Designing a minibinder against a Cetobacterium class I SAM-dependent methyltransferase

Target sequence: MNFNKTKGYKENSINFFNRMAEKNHGDSYKHYKTVLSWIDYKTERDILDLGCGKGELLKQIEVRLNSYKIDKKFKISGLDISPNMIEKAKNNSEIEFKVGDSEDIPFAENTFQVITCLNSFHHYENPEKVLKEIHRVLKNEGKIIIGEININDFFKKLINRILPYTSNGDVRIYSSNEIKEIFSQEGFVFIKEKFIFPSLKVYLFKKQKRSS

Starting binder: MTKAELRALKERYKAEIKYLEAKAQPVLENHERNGGLTEEESNELFSLFMQISFAMEQISDIEEALAQ

In silico complex, binder last:
């Protein structure tokens, strides 16, 4: 019987996936450059990072806010569900780190000018509820910058068949159209996007004015 | 480069992606039939993935330039 051939075939499919994932993992800092370039540090100084982890992006934002020598105060905050990540993030900086769920963001409405959400959106069980909270805590004219894995739609089918056999379990991969549709339905306007080789995309959305 | 030249180059990269997808299609069909890939097919798909992704980045850079 072809048992050894079948095992080899599946192993080779997993190897394809692992090679692709390794390329993406090694490039995690590439989207920081784009995200950082999309913030106007002179006027957009109240910033929240959702899924902030150890706060690496926020530290770079803090450096840039301080480098402009503007006599305007700023508020930068990080939210992550992991207490361990927040513990690692805390230091002698002006960044406020909180443990919490993005479905119930522990800040008042109209607090932030910019929200970033990098490699986190695909984990949300209720993305519509998260987007409603993002909409609530953003100021008028506020924007959200989201970074997510993005692959050619042609390969998406193949990867979805391989995912159940990987150690990471299910990983949801949104198409660009799916992300734009979900955001549009929750009161956001798409502004621009940038694809970052080999499989990352960053999107900029602005908050629509609330209809009463 | 003029905006017209950028648009033409964007269309060339779009055509390149369609060509590369057509090359990948038989390998995907074999995967469905066999429940996996040969080593050669895995290497071929990875090469095609990298080529498509490079073209996608070129298109994205062109779109950024056109928006300025």

All structures and binding changes here were predicted by computer, not measured.

The first mutant put alanine in place of the binder's Met56, which touched the target's Asn152 and Phe195, and leucine in place of Glu64, which formed a salt bridge with the target's Lys194. It was predicted to underperform the starting design, which remained the current lead. Ala56 reached only Phe195, and Leu64 touched Lys194 without pairing charges. Either loss could have mattered.

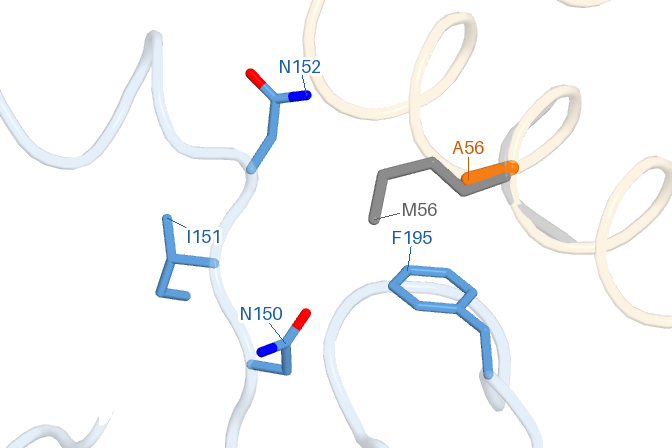
Alanine in place of Met56 near target Asn152 and Phe195, with the old side chain gray, the new one orange and target residues blue. Throughout, dashed lines are the polar contacts of just the one model drawn; the description keeps to bonds found in a majority of the models.

Next came alanine in place of both Ser42 and Ser53, second-helix residues that hydrogen-bonded to the target backbone at Asn12 and Pro198, respectively. Estimated affinity was far below the current lead's. The model could not place this binder reliably, perhaps because one or both hydroxyls had anchored it.

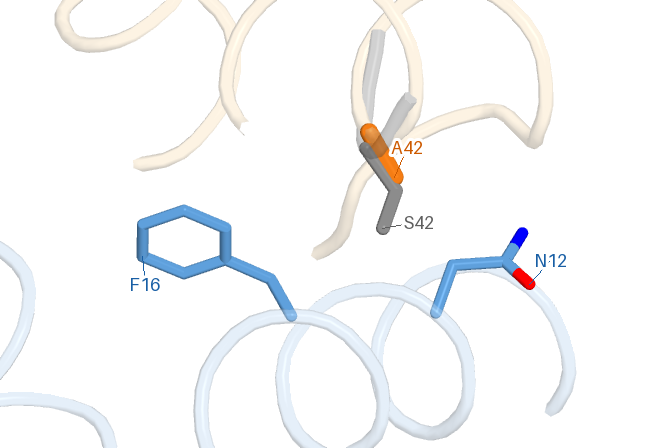
Alanine in place of Ser42, overlaid on the earlier pose, with target Asn12 and Phe16.

Phenylalanine then went in place of His31, which hydrogen-bonded to the target's Ser13 and touched Leu158 and Arg161. Tryptophan replaced Phe49, which lay against the target's Met20, Phe155 and Pro198. The predicted outcome was a gain, making this the current lead. Phe31 gave up the hydrogen bond but reached Ile162, while Trp49 added Lys23. Fuller coverage of these largely greasy surfaces probably helped, though the credit could not be divided.

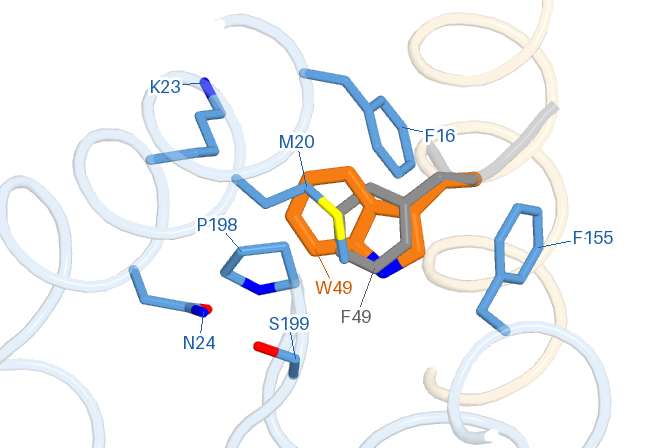
Tryptophan in place of Phe49, with target Met20, Lys23, Phe155 and Pro198.

Another mutant had tryptophan in place of Phe31 and valine in place of Ser53, changing the residues that faced the target's Leu158 and Pro198. In predicted binding, it was a large step backward. Trp31 traded Ile162 for a hydrogen bond to Ser13, while Val53 kept its neighbors but could not bond to Pro198. A second steep drop without Ser53 cast suspicion on the missing hydroxyl.

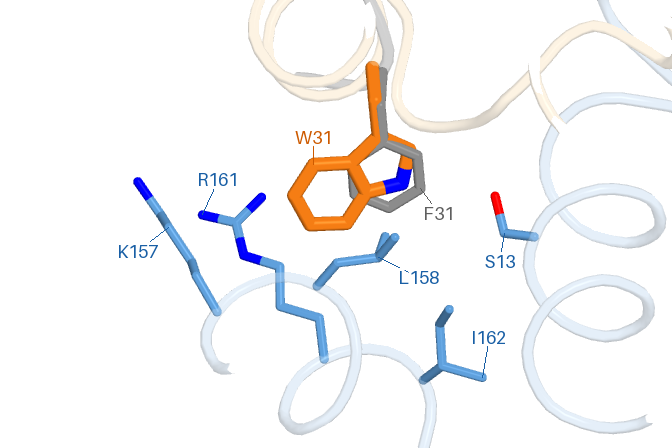
Tryptophan in place of Phe31, with target Ser13, Leu158, Arg161 and Ile162.

Valine in place of Glu32, then salt-bridged to the target's Lys157, came with tyrosine in place of Phe46, which rested on the target's Phe16, Arg19 and Met20. This was likely a much poorer binder than the current lead. No trustworthy pose emerged to explain why, though valine removed a charge and generally suits helices less well.

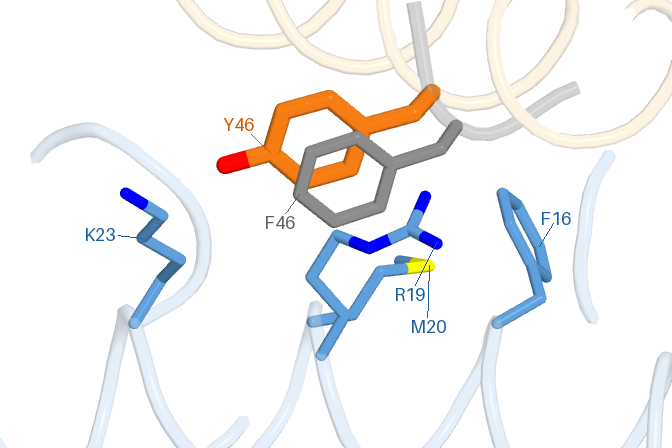
Tyrosine in place of Phe46, with target Phe16, Arg19, Met20 and Lys23.

Serine went in place of the loop's Gly36, which grazed the target's Tyr9 and Ser13, and leucine in place of Phe46. The pair was predicted to match the current lead. Ser36 stayed peripheral, and Leu46 still met the target's Phe16, Arg19 and Met20, suggesting that this patch did not require a ring.

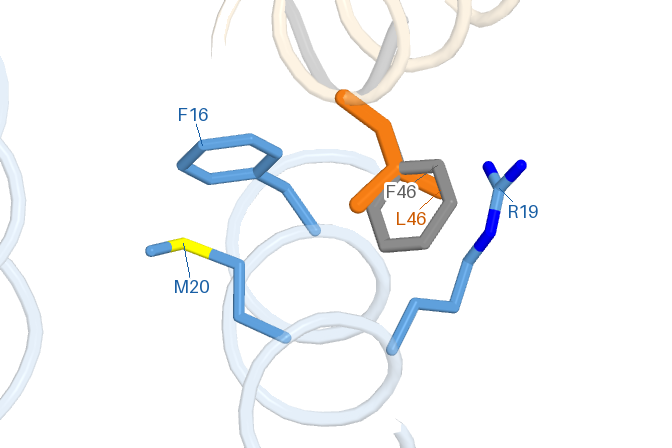
Leucine in place of Phe46, with target Phe16, Arg19 and Met20.

The next swaps were valine in place of Phe31 and threonine in place of Glu39, which only brushed the target's Asn12. Estimated affinity stayed close to the current lead's. Val31 kept the target's Leu158 and Ile162 but not Arg161. Thr39 hydrogen-bonded to Asn12 as the binder's Ser42 let go of it, possibly an even trade.

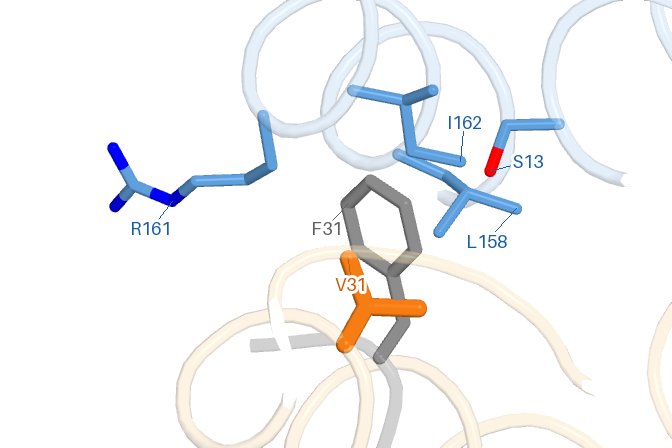
Valine in place of Phe31, with target Leu158, Arg161 and Ile162.

Lysine in place of Phe31 was then paired with leucine in place of Phe46, changing the rings that faced the target's Leu158 and Phe16. The predicted result was a wash. Leu46 held its patch, while Lys31 made no lasting contact. The binder's Leu28 picked up the target's Arg161, perhaps compensating.

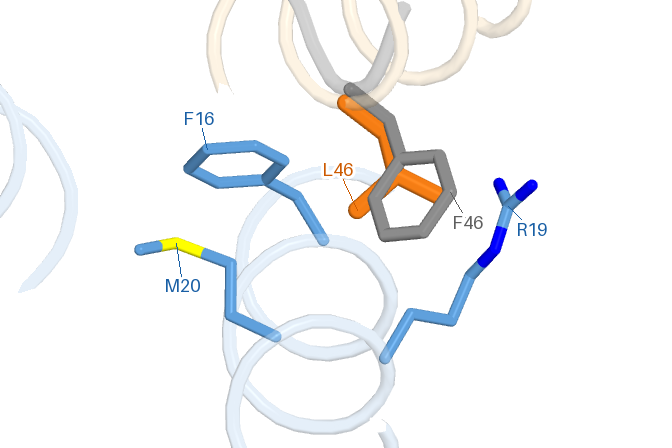
Leucine in place of Phe46, beside target Phe16, Arg19 and Met20.

Alanine in place of Phe31 came with lysine in place of Glu57. That glutamate paired with the target's Lys30, lay against Phe195 and Phe197, and hydrogen-bonded to the Phe197 backbone. Modelled binding was neither better nor worse. Ala31 just grazed the target's Ile162, and Lys57 kept only the ring contacts, so Glu57's polar bonds seemed dispensable.

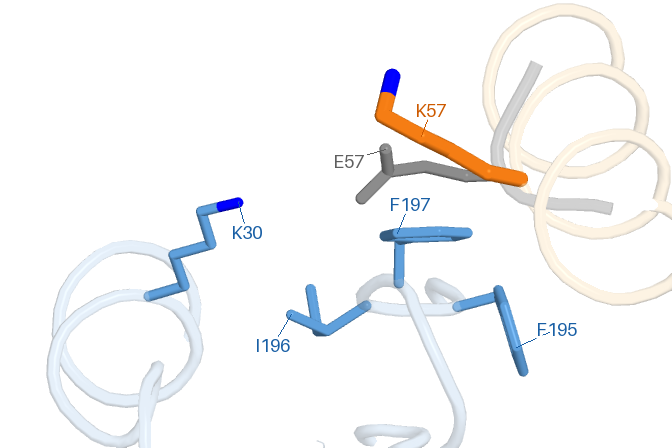
Lysine in place of Glu57, with target Lys30, Phe195 and Phe197.

Tyrosine went in place of both Leu45, which touched the target's Phe16, and Glu64, the partner of the target's Lys194. This was likely a poorer binder than the current lead. Tyr45 additionally reached Phe155 and Leu158, but Tyr64 had no stable contact. As in the first mutant, losing the Glu64 salt bridge was a plausible cause.

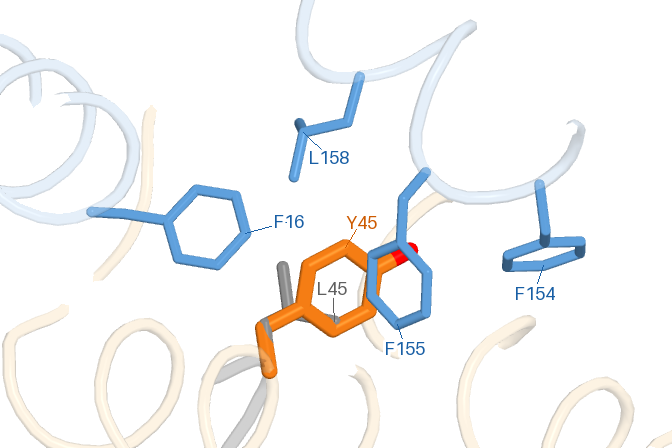
Tyrosine in place of Leu45, with target Phe16, Phe155 and Leu158.

Tyrosine in place of Phe31 accompanied glutamate in place of Asp61, which also paired with the target's Lys194. The mutant was predicted to equal the current lead. Tyr31 still met the target's Leu158, Arg161 and Ile162, and Glu61 kept the salt bridge, as might be expected of such conservative swaps.

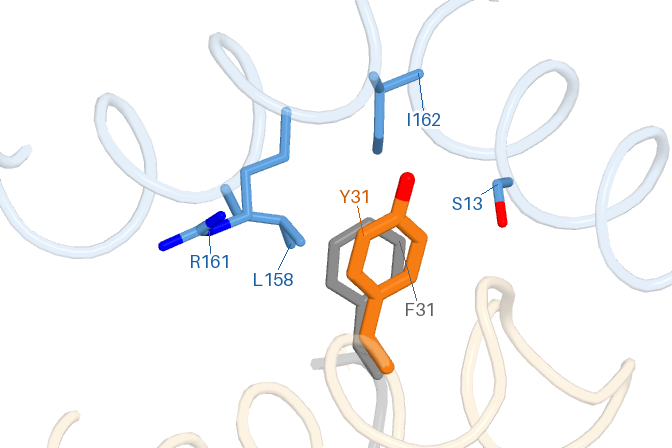
Tyrosine in place of Phe31, with target Leu158, Arg161 and Ile162.

Phenylalanine then went in place of Glu39, at the edge of the target's Asn12, and glycine in place of Glu57, beside the target's Phe195 and Phe197. Estimated affinity changed little. Phe39 stayed marginal and Gly57 only skimmed Phe195, suggesting that even the packing at 57 contributed little.

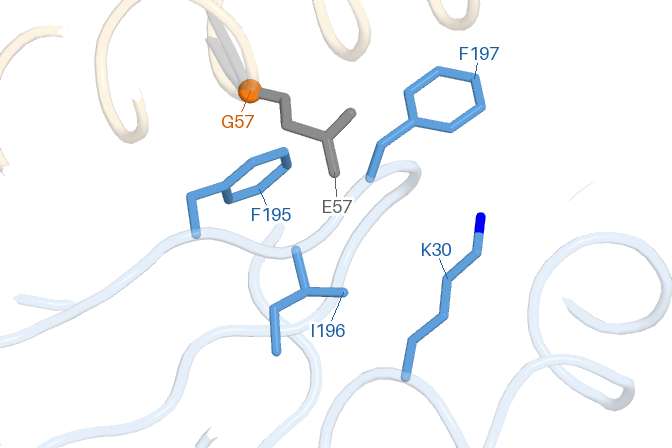
Glycine in place of Glu57, with target Lys30, Phe195 and Phe197.

Lysine went in place of both Glu57 and Glu21, a first-helix residue that hydrogen-bonded to the target's Asn152 and touched Phe154. The predicted outcome was a loss. Both lysines kept their aromatic neighbors but lost the polar bonds. Since Lys57 had been tolerated earlier, the swap at 21 was the likelier cause.

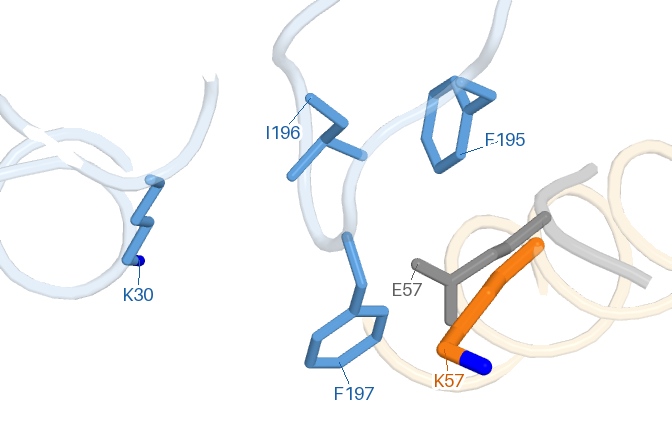
Lysine in place of Glu57, beside target Lys30, Phe195 and Phe197.

Methionine in place of Phe31 came with phenylalanine in place of Met50, which touched the target's Lys23 and Phe197. In predicted binding, this was neither a gain nor a loss. Met31 kept the target's Leu158 and Arg161, while Phe50 met the same partners as methionine, apparently gaining nothing from its ring.

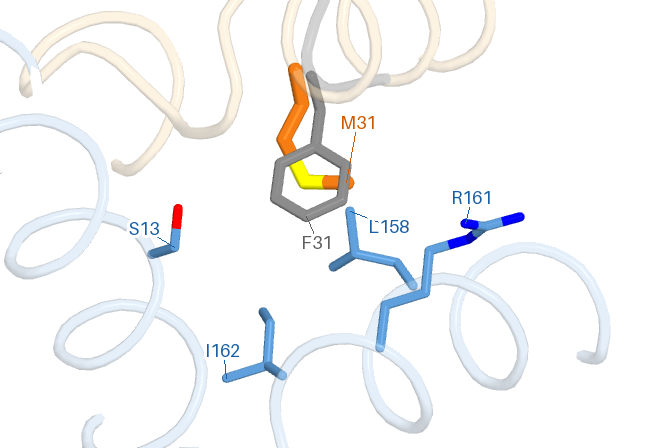
Methionine in place of Phe31, with target Leu158, Arg161 and Ile162.

Valine went in place of Ile52, which sat against the target's Asn152 and Phe155, and lysine in place of Ala65, which had no regular partner. This was likely a better binder, and it became the current lead. Val52 kept the same neighbors, Lys65 stayed clear of the target, and the binder's Leu45 gained the target's Leu158. The smaller valine may have allowed a closer fit, but the contacts did not settle the cause.

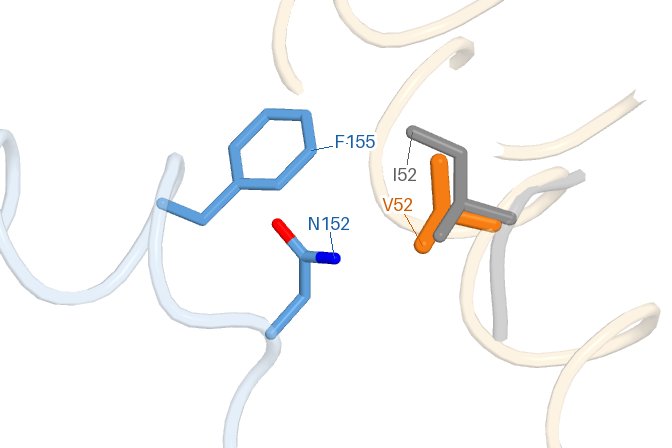
Valine in place of Ile52, with target Asn152 and Phe155.

Proline in place of Ala24, which touched the target's Phe154, came with isoleucine in place of Ser60, which hydrogen-bonded to the target's Phe195 backbone. The pair was predicted to underperform the current lead by a wide margin. Both kept their neighbors, but Ile60 lost the hydrogen bond, and the binder's Val52 and Met56 slipped off the target's Asn152. Proline could also have distorted the first helix.

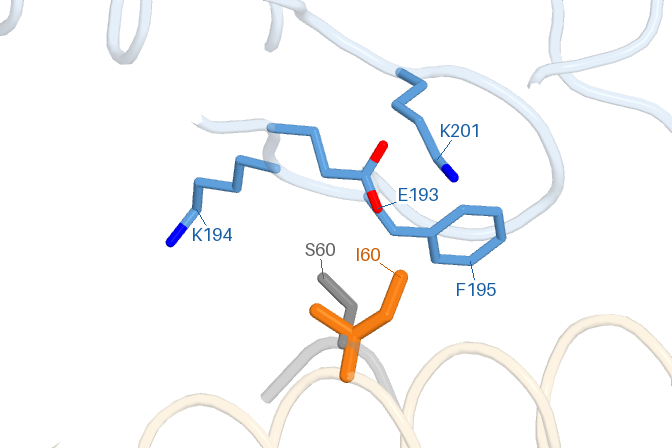
Isoleucine in place of Ser60, with target Lys194 and Phe195.

Alanine went in place of Glu11, which made no consistent contact, and aspartate in place of Glu32, by then paired with the target's Arg161. Estimated affinity was near the current lead's. Ala11 remained outside the interface and Asp32 preserved the salt bridge, suggesting that charge mattered more than length.

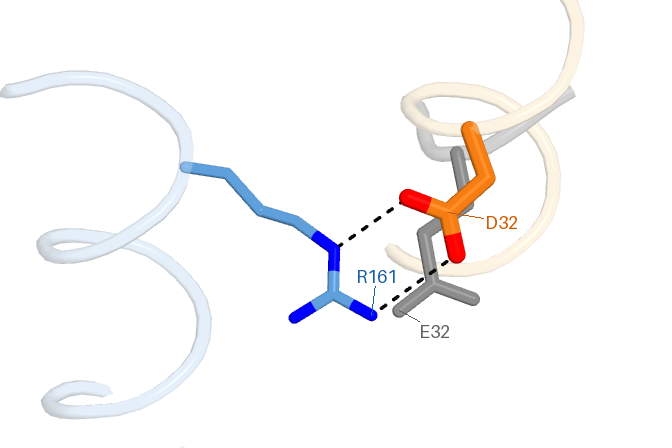
Aspartate in place of Glu32, with target Arg161.

Tyrosine in place of Phe46, beside the target's Phe16, Arg19 and Met20, came with tryptophan in place of Phe54, which touched the target's Phe197. The predicted outcome was a wash, and both new rings kept those partners. Tyr46's harmlessness here pointed to Val32 as the likelier problem in their earlier pairing.

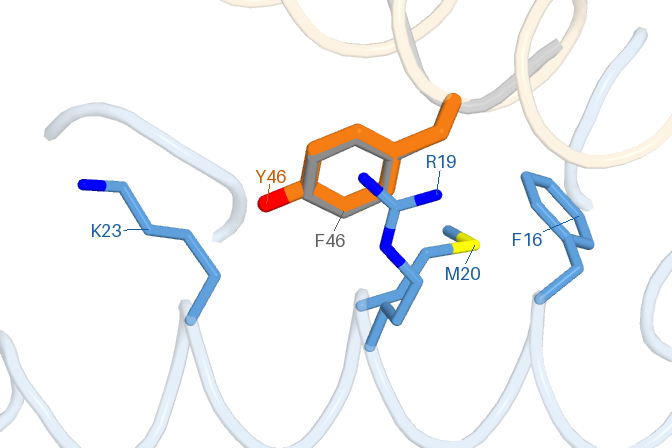
Tyrosine in place of Phe46, beside target Phe16, Arg19, Met20 and Lys23.

The best design by predicted binding therefore carried four swaps from the start: Phe31, Trp49, Val52 and Lys65.

Final binder: MTKAELRALKERYKAEIKYLEAKAQPVLENFERNGGLTEEESNELFSLWMQVSFAMEQISDIEEKLAQ

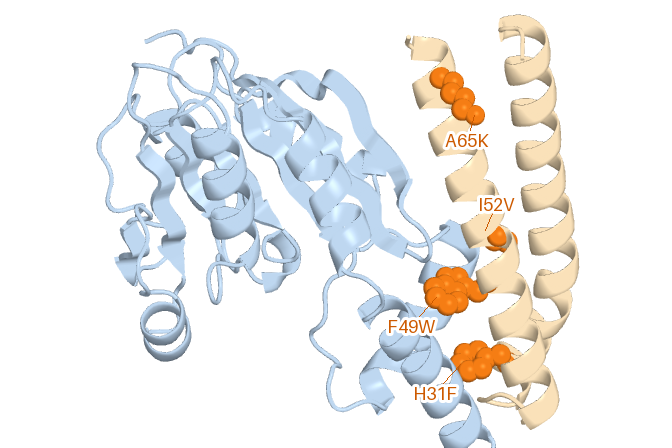
The final complex, with the target pale blue, the binder pale orange and the changed side chains as orange spheres.

The predictions favored a hydrophobic core, with binder Leu28, Leu45, Trp49 and Val52 covering the target's Phe16, Met20, Phe154, Phe155 and Leu158. Tryptophan at 49 and valine at 52 each arrived in a predicted improvement, though neither was tested alone. Binder position 46 accepted phenylalanine, leucine or tyrosine, and positions 31, 39 and 57 tolerated very different side chains.

Around that core, the predictions favored small hydroxyl side chains bonded to the target backbone, especially binder Ser53 and possibly Ser60. They also favored binder Glu21 beside target Asn152, an acid at binder position 32 near target Lys157 and Arg161, and binder Glu64 facing target Lys194. Because every swap came in a pair, these preferences remained inferences. The changes to avoid appeared to be replacing those serines or acids with nonpolar residues, reversing the charge at 21, and putting proline inside a helix.